A flat protein surface poses a chemical problem: a binder must cover greasy side chains while replacing the hydrogen bonds that polar groups give up as water leaves. The site considered here, on the acetolactate synthase 2 small subunit from a Gammaproteobacteria bacterium, presents both kinds of group across a helix, a loop and neighbouring strands. The binder is a nanobody of 126 residues, numbered sequentially rather than by an antibody scheme.

Target sequence: MMHTFNIITLNQPAVVERLLRVVRHRSFAIHSLTVNAKDEQLTIELSVVGERPVEPLFNQIQKLYDVTNIGVTSSPPTSRIDS

Starting nanobody: EVQLVESGGGLVQPGGSLRLSCAASGRDTILAVMAWFRQAPGQEREFVAGITYFGGKTLYADSVRGRFTNSRDNSKNTLYLQMNSLRAEDTAVYYCAASLQLPRTGRRSESVYDYWGQGTLVTVSS

Predicted starting complex, target first:
Amino acid sequence: MMHTFNIITLNQPAVVERLLRVVRHRSFAIHSLTVNAKDEQLTIELSVVGERPVEPLFNQIQKLYDVTNIGVTSSPPTSRIDS
Amino acid sequence: EVQLVESGGGLVQPGGSLRLSCAASGRDTILAVMAWFRQAPGQEREFVAGITYFGGKTLYADSVRGRFTNSRDNSKNTLYLQMNSLRAEDTAVYYCAASLQLPRTGRRSESVYDYWGQGTLVTVSS
Repeated sequence: MMHTFNIITLNQPAVVERLLRVVRHRSFAIHSLTVNAKDEQLTIELSVVGERPVEPLFNQIQKLYDVTNIGVTSSPPTSRIDS
Repeated sequence: EVQLVESGGGLVQPGGSLRLSCAASGRDTILAVMAWFRQAPGQEREFVAGITYFGGKTLYADSVRGRFTNSRDNSKNTLYLQMNSLRAEDTAVYYCAASLQLPRTGRRSESVYDYWGQGTLVTVSS
């Protein structure tokens, strides 16, 4: 299962490092990470792969005090591409 | 694209009960927060109740706390509002609203919600 997070944070030191530590702690594999600074914020698109429930990861990211907005989209493991 | 369709509105006597439902399209779509708003004739639309996808954390307007129960079934992408002890001032069009993103603050604000249903009318009349 692939989960794509869209995260908005304050542009603060070490925010991306804290995010990646959370992902490692929850044993998800990183598929992709895009970070764009815009004004005083970071816009982060993070895609992870794993079979564990996504809720603990979502909640732990949400609890990072620099995070102001968070959403997640889950993709099925198989797309129409393989048909 | 998320579509929201409300149902369950109707005419009820004061003290009565109604249960509203809101079906969201896109079963694989995680709607990080869903909410009910209402608009009485001549009034601005106001927040009634909200609930998060993860943890099912609820938030209520003071005017409905203790009388209304907000819930959701994530497997069906469906939002519910159980309305008990209805009063004349609860008469309004009730709107379902949703967002793909959960903000840190401001969940009572219309601006948080990107998707809206057409509304269902609730009339409380003696």

All structures and effects described here are predictions from a structural model, unverified by experiment. Each mutant is built on and compared with the template, the best design up to that point. Swaps always refer to the binder, which initially meets the target through Ile30 in CDR1, Phe54 in CDR2, and Gln101, Leu102 and Arg104 in CDR3.

## L100N

Introduced into the starting design, L100N produces no net change in predicted binding and is not retained. Leucine and asparagine alike only graze target Ile70, Gly71 and Val72, which suggests that this CDR3 side chain contributes little. Binder Gln101 and Arg104 lose their packing against target Ile70 and Tyr65, respectively, at no evident cost.

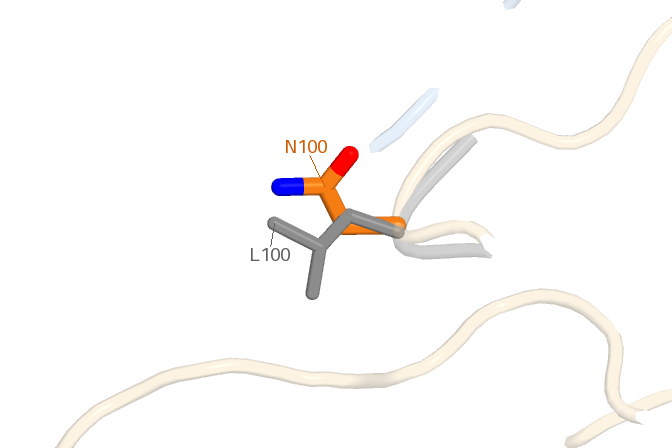
L100N, with the old side chain gray and the new one orange; target residues, blue in these close-ups, are too distant to be drawn here. The close-ups each come from a single predicted structure, whose polar contacts are dashed; a bond that most other predictions lack is treated as absent in the text.

## L102E

The L102E variant is predicted to bind better and becomes the template. Leu102 packs against Phe58 of the target helix, whereas glutamate hydrogen-bonds to nearby target Gln62. Both keep the main-chain bond to target Ile70. The polar partnership appears to be worth more than the hydrophobic contact it replaces.

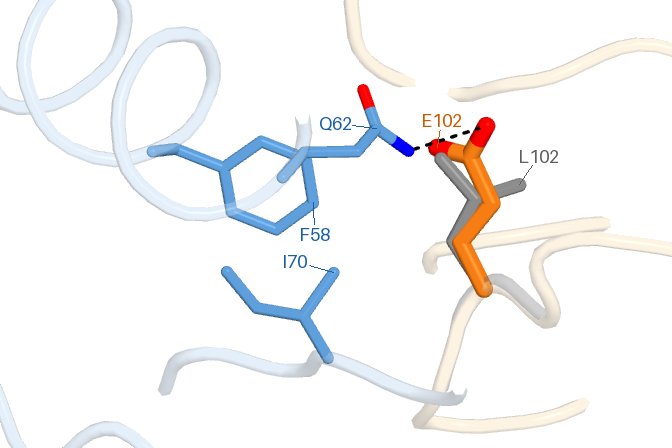
L102E with target Phe58, Gln62 and Ile70.

## I30T

The I30T form is expected to grip the target far less tightly and is discarded. Ile30 rests against target Val72, and with the smaller, more polar threonine the model finds no reliable binding arrangement. This template may depend on that hydrophobic contact to hold CDR1 in place.

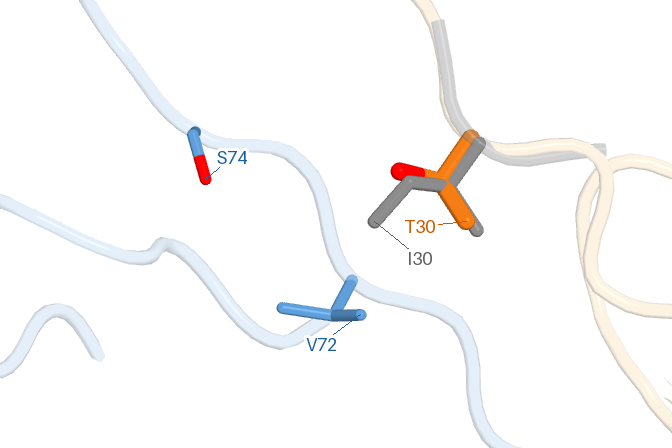
I30T with target Val72 and Ser74.

## I30T + A32Q + L100N

I30T + A32Q + L100N, when placed in the template, shifts predicted binding favorably, and all three swaps are carried forward. Thr30 only brushes target Val72 and Thr73, and Asn100 remains peripheral. Where Ala32 scarcely reached target Ile70, however, Gln32 lies against target Phe58 and Gly71 and hydrogen-bonds to the Val72 backbone. These contacts may compensate for the missing isoleucine, but A32Q is not tested alone, so the gain belongs to the combination.

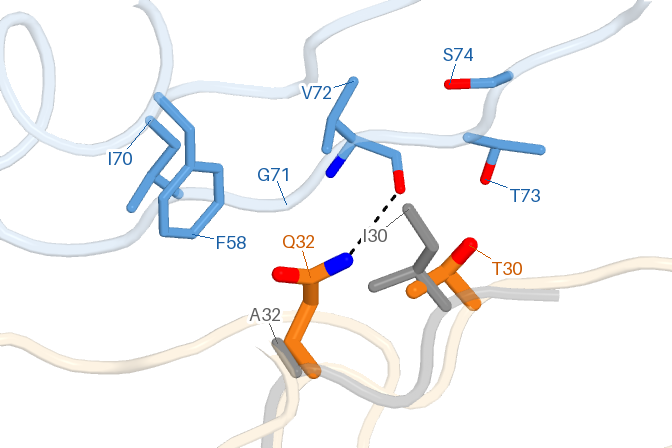
A32Q and I30T with target Phe58 and the stretch from Ile70 to Ser74.

## T29L + Q32F + R104H

Introduced together, T29L + Q32F + R104H produces a large loss in predicted binding, with no dependable pose, and is rejected. Thr29 has only a glancing contact with target Thr73. Phenylalanine cannot reproduce the hydrogen bond of Gln32, and histidine lacks the reach of Arg104, which bonds to the backbone of target Gln62, Leu64 and Val67. The individual effects cannot be separated.

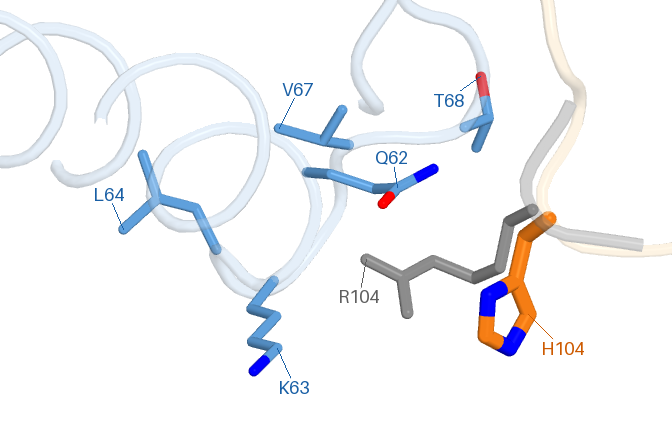
R104H, with the variant laid onto the earlier design's pose, beside target Gln62, Leu64, Val67 and Thr68.

## R104W

The R104W variant is dropped, as it is predicted to bind far worse. Tryptophan preserves the packing and main-chain bond with target Thr68 but loses the bonds to the backbone of target Gln62, Leu64 and Val67. Bulk is evidently a poor substitute for a flexible side chain whose tip can donate hydrogen bonds to carbonyls at the end of a helix.

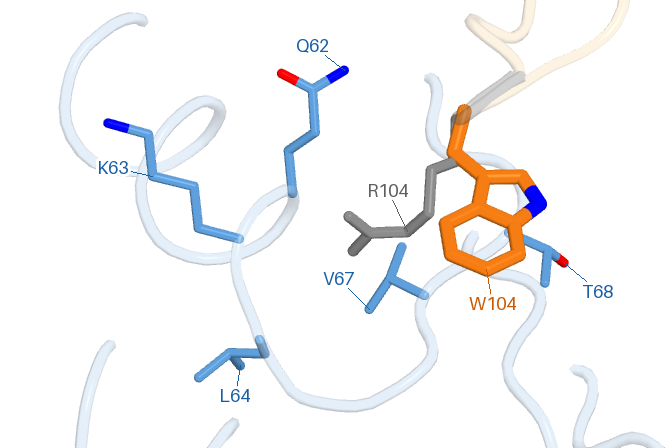
R104W with target Gln62, Leu64, Val67 and Thr68.

## E102K

The E102K form has a far weaker modelled grip and is set aside. No convincing complex remains in which to examine the former bonds to target Gln62 and Ile70. Lysine reverses the charge and cannot accept a hydrogen bond as glutamate does, either of which might explain the loss.

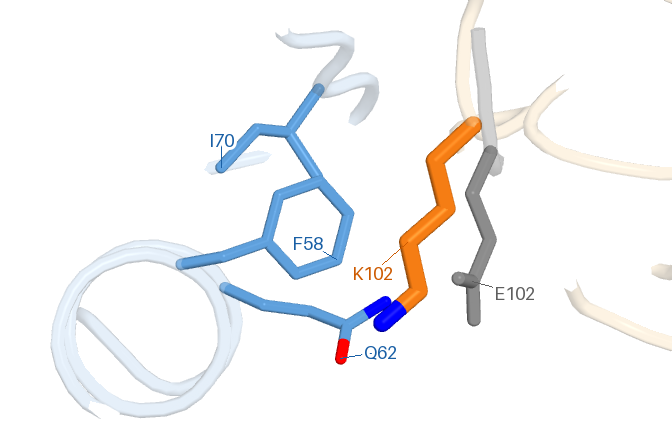
E102K, overlaid on the earlier design's pose, with target Phe58, Gln62 and Ile70.

## P103N

P103N shifts predicted binding very unfavorably, leaving the pose uncertain, and is not kept. Pro103 makes only marginal contact with target Thr68 and Asn69, so its contacts do not explain the result. Its rigid ring may instead hold binder Glu102 and Arg104 in position to pair with the target backbone.

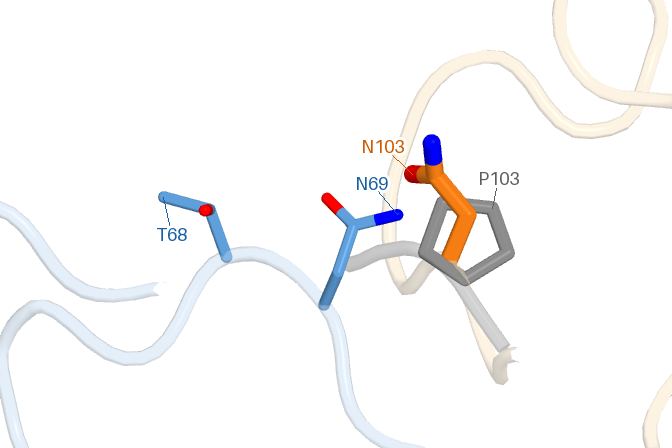
P103N, overlaid on the earlier design's pose, with target Thr68 and Asn69.

## Q101V

Introduced into the template, Q101V produces essentially no change in predicted binding, so glutamine stays. Valine packs against target Asn69 and Ile70 just as glutamine does. The amide therefore seems dispensable, and a small hydrocarbon serves about equally well.

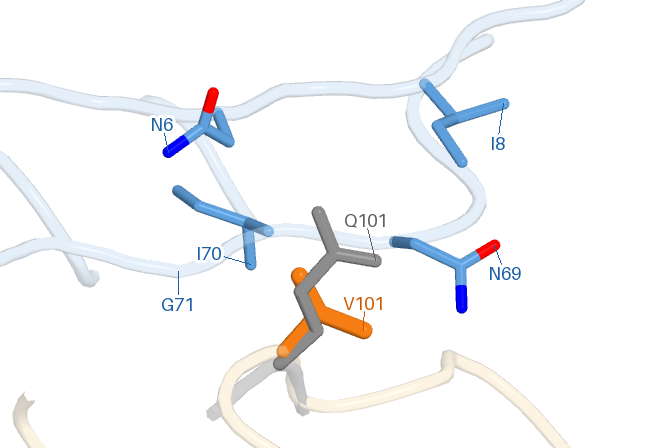
Q101V with target Asn6, Ile8, Asn69 and Ile70.

## F54L

The F54L variant is predicted to bind far worse and is abandoned. Binder Phe54 spans target Val54, Glu55, Phe58 and Val72, whereas leucine reaches only Glu55 and Phe58. Binder Gln32 also loses target Phe58, and Arg104 trades its bonds to the target Gln62 and Val67 backbone for contacts with Tyr65. The ring appears to seat the wider interface as well as covering its own patch.

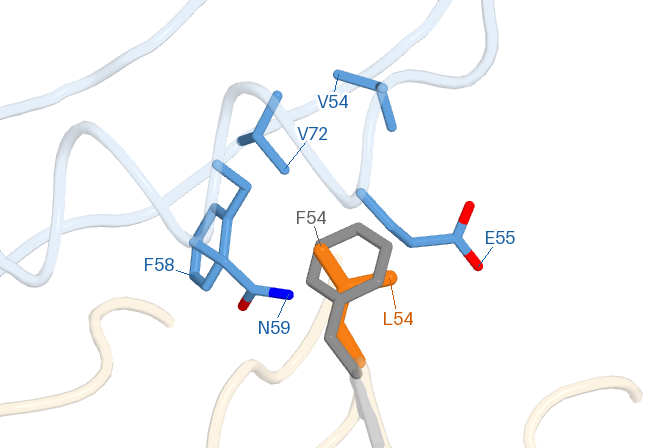
F54L with target Val54, Glu55, Phe58 and Val72.

## T30S + F54Y + K57Y

The T30S + F54Y + K57Y form is expected to hold the target far less tightly and is rejected. No trustworthy pose emerges. Thr30 and Lys57 only skim the target, near Val72 and Thr73 and near Gln62, respectively. A hydroxyl added to the closely packed binder Phe54 is a plausible cause, but none of these swaps is isolated.

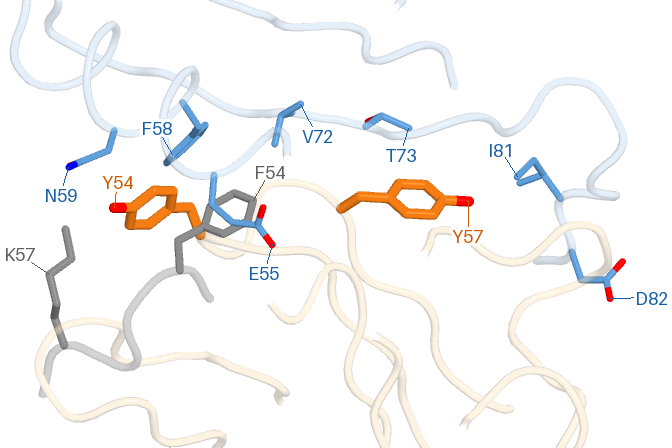
F54Y and K57Y with target residues including Glu55, Phe58, Asn59 and Val72.

## F54W

F54W, when placed in the template, sharply worsens predicted binding and is discarded. Tryptophan still lies against target Val54, Glu55 and Phe58 but misses Val72, and the backbone of binder Gly55 loses its hydrogen bond to target Glu55. Since leucine also fares badly, the patch seems to select for the shape of phenylalanine beyond hydrophobicity alone.

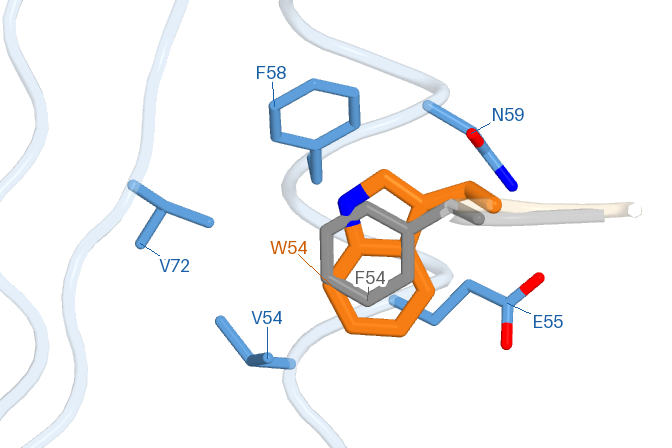
F54W with target Val54, Glu55, Phe58 and Val72.

## E102D

Introduced into the template, E102D produces a large loss in predicted binding, so glutamate remains. Aspartate keeps the bonds to target Gln62 and Ile70, yet the main-chain bond between binder Arg104 and target Thr68 disappears. Reaching Gln62 with a shorter side chain may pull CDR3 out of alignment, making length as important as charge.

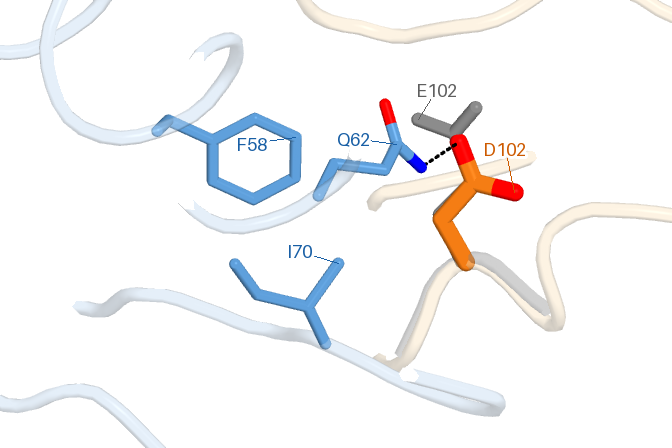
E102D with target Phe58, Gln62 and Ile70.

## Q32E

The Q32E variant is dropped, with far poorer predicted binding and no well-defined pose. Glutamate matches glutamine in size but cannot normally donate a hydrogen bond to the target Val72 backbone. It would also place a charge against target Phe58 and Gly71, where shedding water is probably costly.

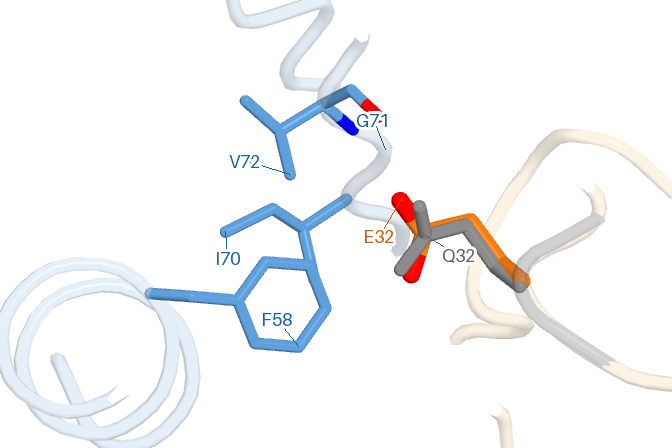
Q32E, overlaid on the earlier design's pose, with target Phe58, Gly71 and Val72.

## Q101D

The Q101D form grips far less tightly in the model and is not retained. The packing of glutamine against target Asn69 and Ile70 gives way to an unresolved pose. Because valine is tolerated here, the likely difficulty is the new carboxylate, placed against the target strand and next to the negative binder Glu102.

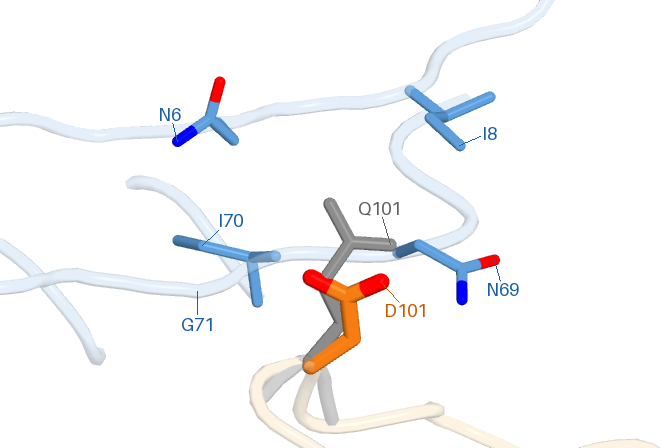
Q101D, overlaid on the earlier design's pose, with target Asn6, Asn69 and Ile70.

## Q101L

Q101L shifts predicted binding favorably and enters the template. Leucine keeps the packing against target Asn69 and Ile70 and extends it to target Asn6 on another strand. Taken with valine and aspartate, this suggests a preference for an uncharged side chain, with the longer hydrocarbon covering additional surface.

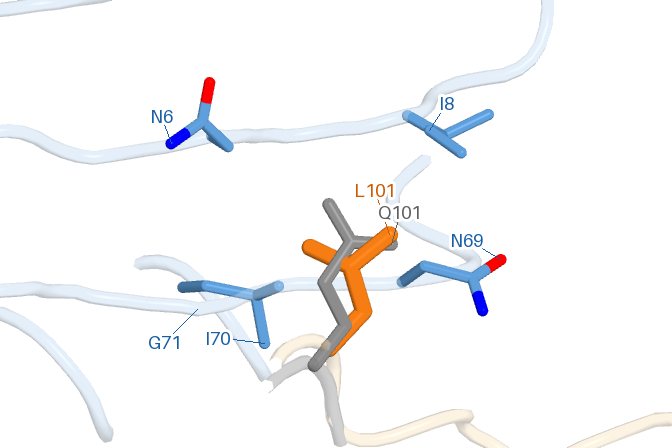
Q101L with target Asn6, Ile8, Asn69 and Ile70.

## K57L

Introduced into the updated template, K57L produces a loss in predicted binding and is set aside. Lys57, in CDR2, only grazes target Gln62, and leucine makes no consistent contact. So small a difference does not account for the outcome, although lysine may simply suit an exposed edge better.

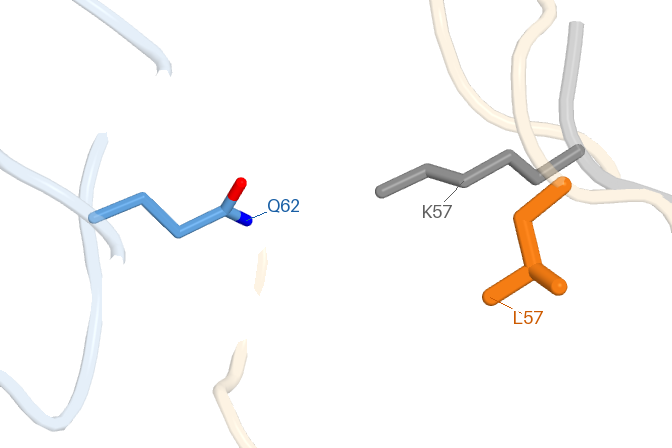
K57L with target Gln62.

## R104D

The R104D variant is predicted to bind far worse and is rejected. In this template Arg104 bonds to the backbone of target Val67 and Thr68 and packs against Thr68. With aspartate the binder moves, and the new side chain packs and forms a salt bridge with target Arg26. A carboxylate cannot donate to backbone carbonyls, and the new ion pair apparently fails to repay the lost anchor.

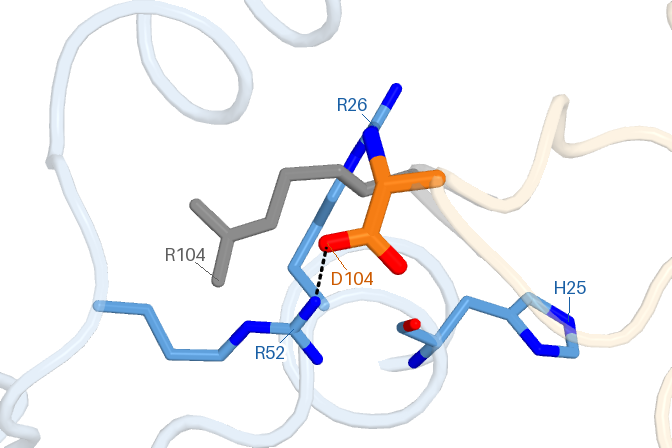
R104D, with the old binder laid onto the new pose, beside target His25, Arg26 and Arg52.

## L101R + E102P + R104S

The L101R + E102P + R104S form has a far weaker expected grip, lacks a credible pose and is discarded. Arginine brings charge to the patch that Leu101 covers, proline has neither a backbone NH nor a carboxylate to offer target Ile70 and Gln62, and serine lacks the reach of Arg104. Any of these could contribute.

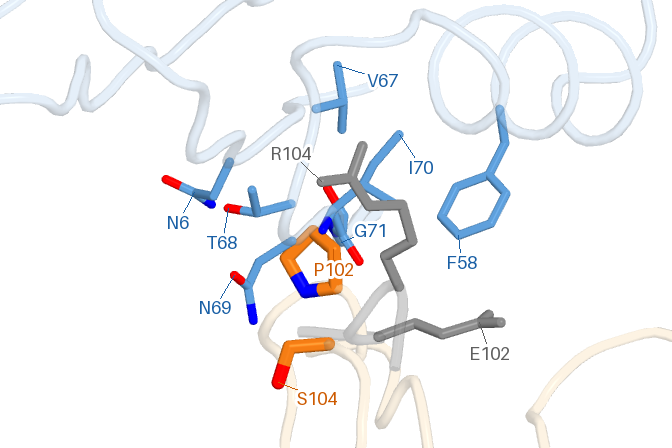
E102P and R104S, overlaid on the earlier design's pose, with target Phe58 and Val67 through Gly71.

## The resulting design

The best design carries I30T + A32Q + L100N + Q101L + L102E. It is predicted to bind far better than the starting nanobody, with a confidently modelled interface in which binder Thr30 also hydrogen-bonds to target Val72 and Thr73.

Final sequence: EVQLVESGGGLVQPGGSLRLSCAASGRDTTLQVMAWFRQAPGQEREFVAGITYFGGKTLYADSVRGRFTNSRDNSKNTLYLQMNSLRAEDTAVYYCAASNLEPRTGRRSESVYDYWGQGTLVTVSS

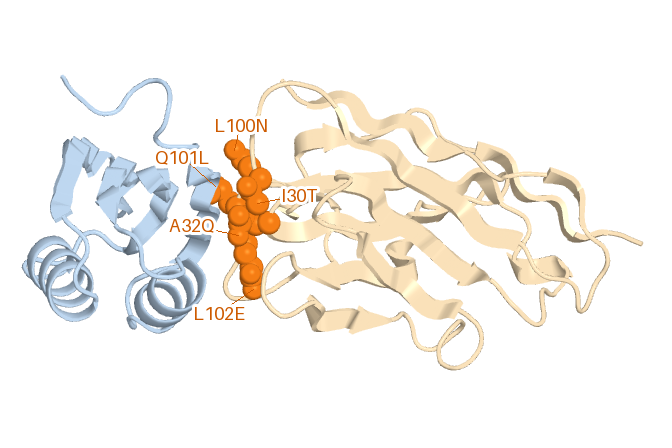
The final complex, with the target pale blue, the binder pale orange and the side chains that differ from the start as orange spheres.

The predictions favor a binder that covers the hydrophobic surface around target Phe58 and Val72 while satisfying the backbone from Val67 to Val72. On the binder, this means phenylalanine at 54, a neutral hydrogen-bond donor such as glutamine at 32, and leucine at 101. It also means glutamate at 102, long enough to meet target Gln62, and arginine at 104 to engage the target backbone. Pro103 and Lys57 are best preserved despite their sparse contacts, position 100 appears tolerant, and threonine at 30 is supported only alongside Gln32 and Asn100.

The same predictions disfavor negative charge at 32, 101 or 104, a shorter or positive side chain at 102, tryptophan at 104, and either leucine or tryptophan at 54.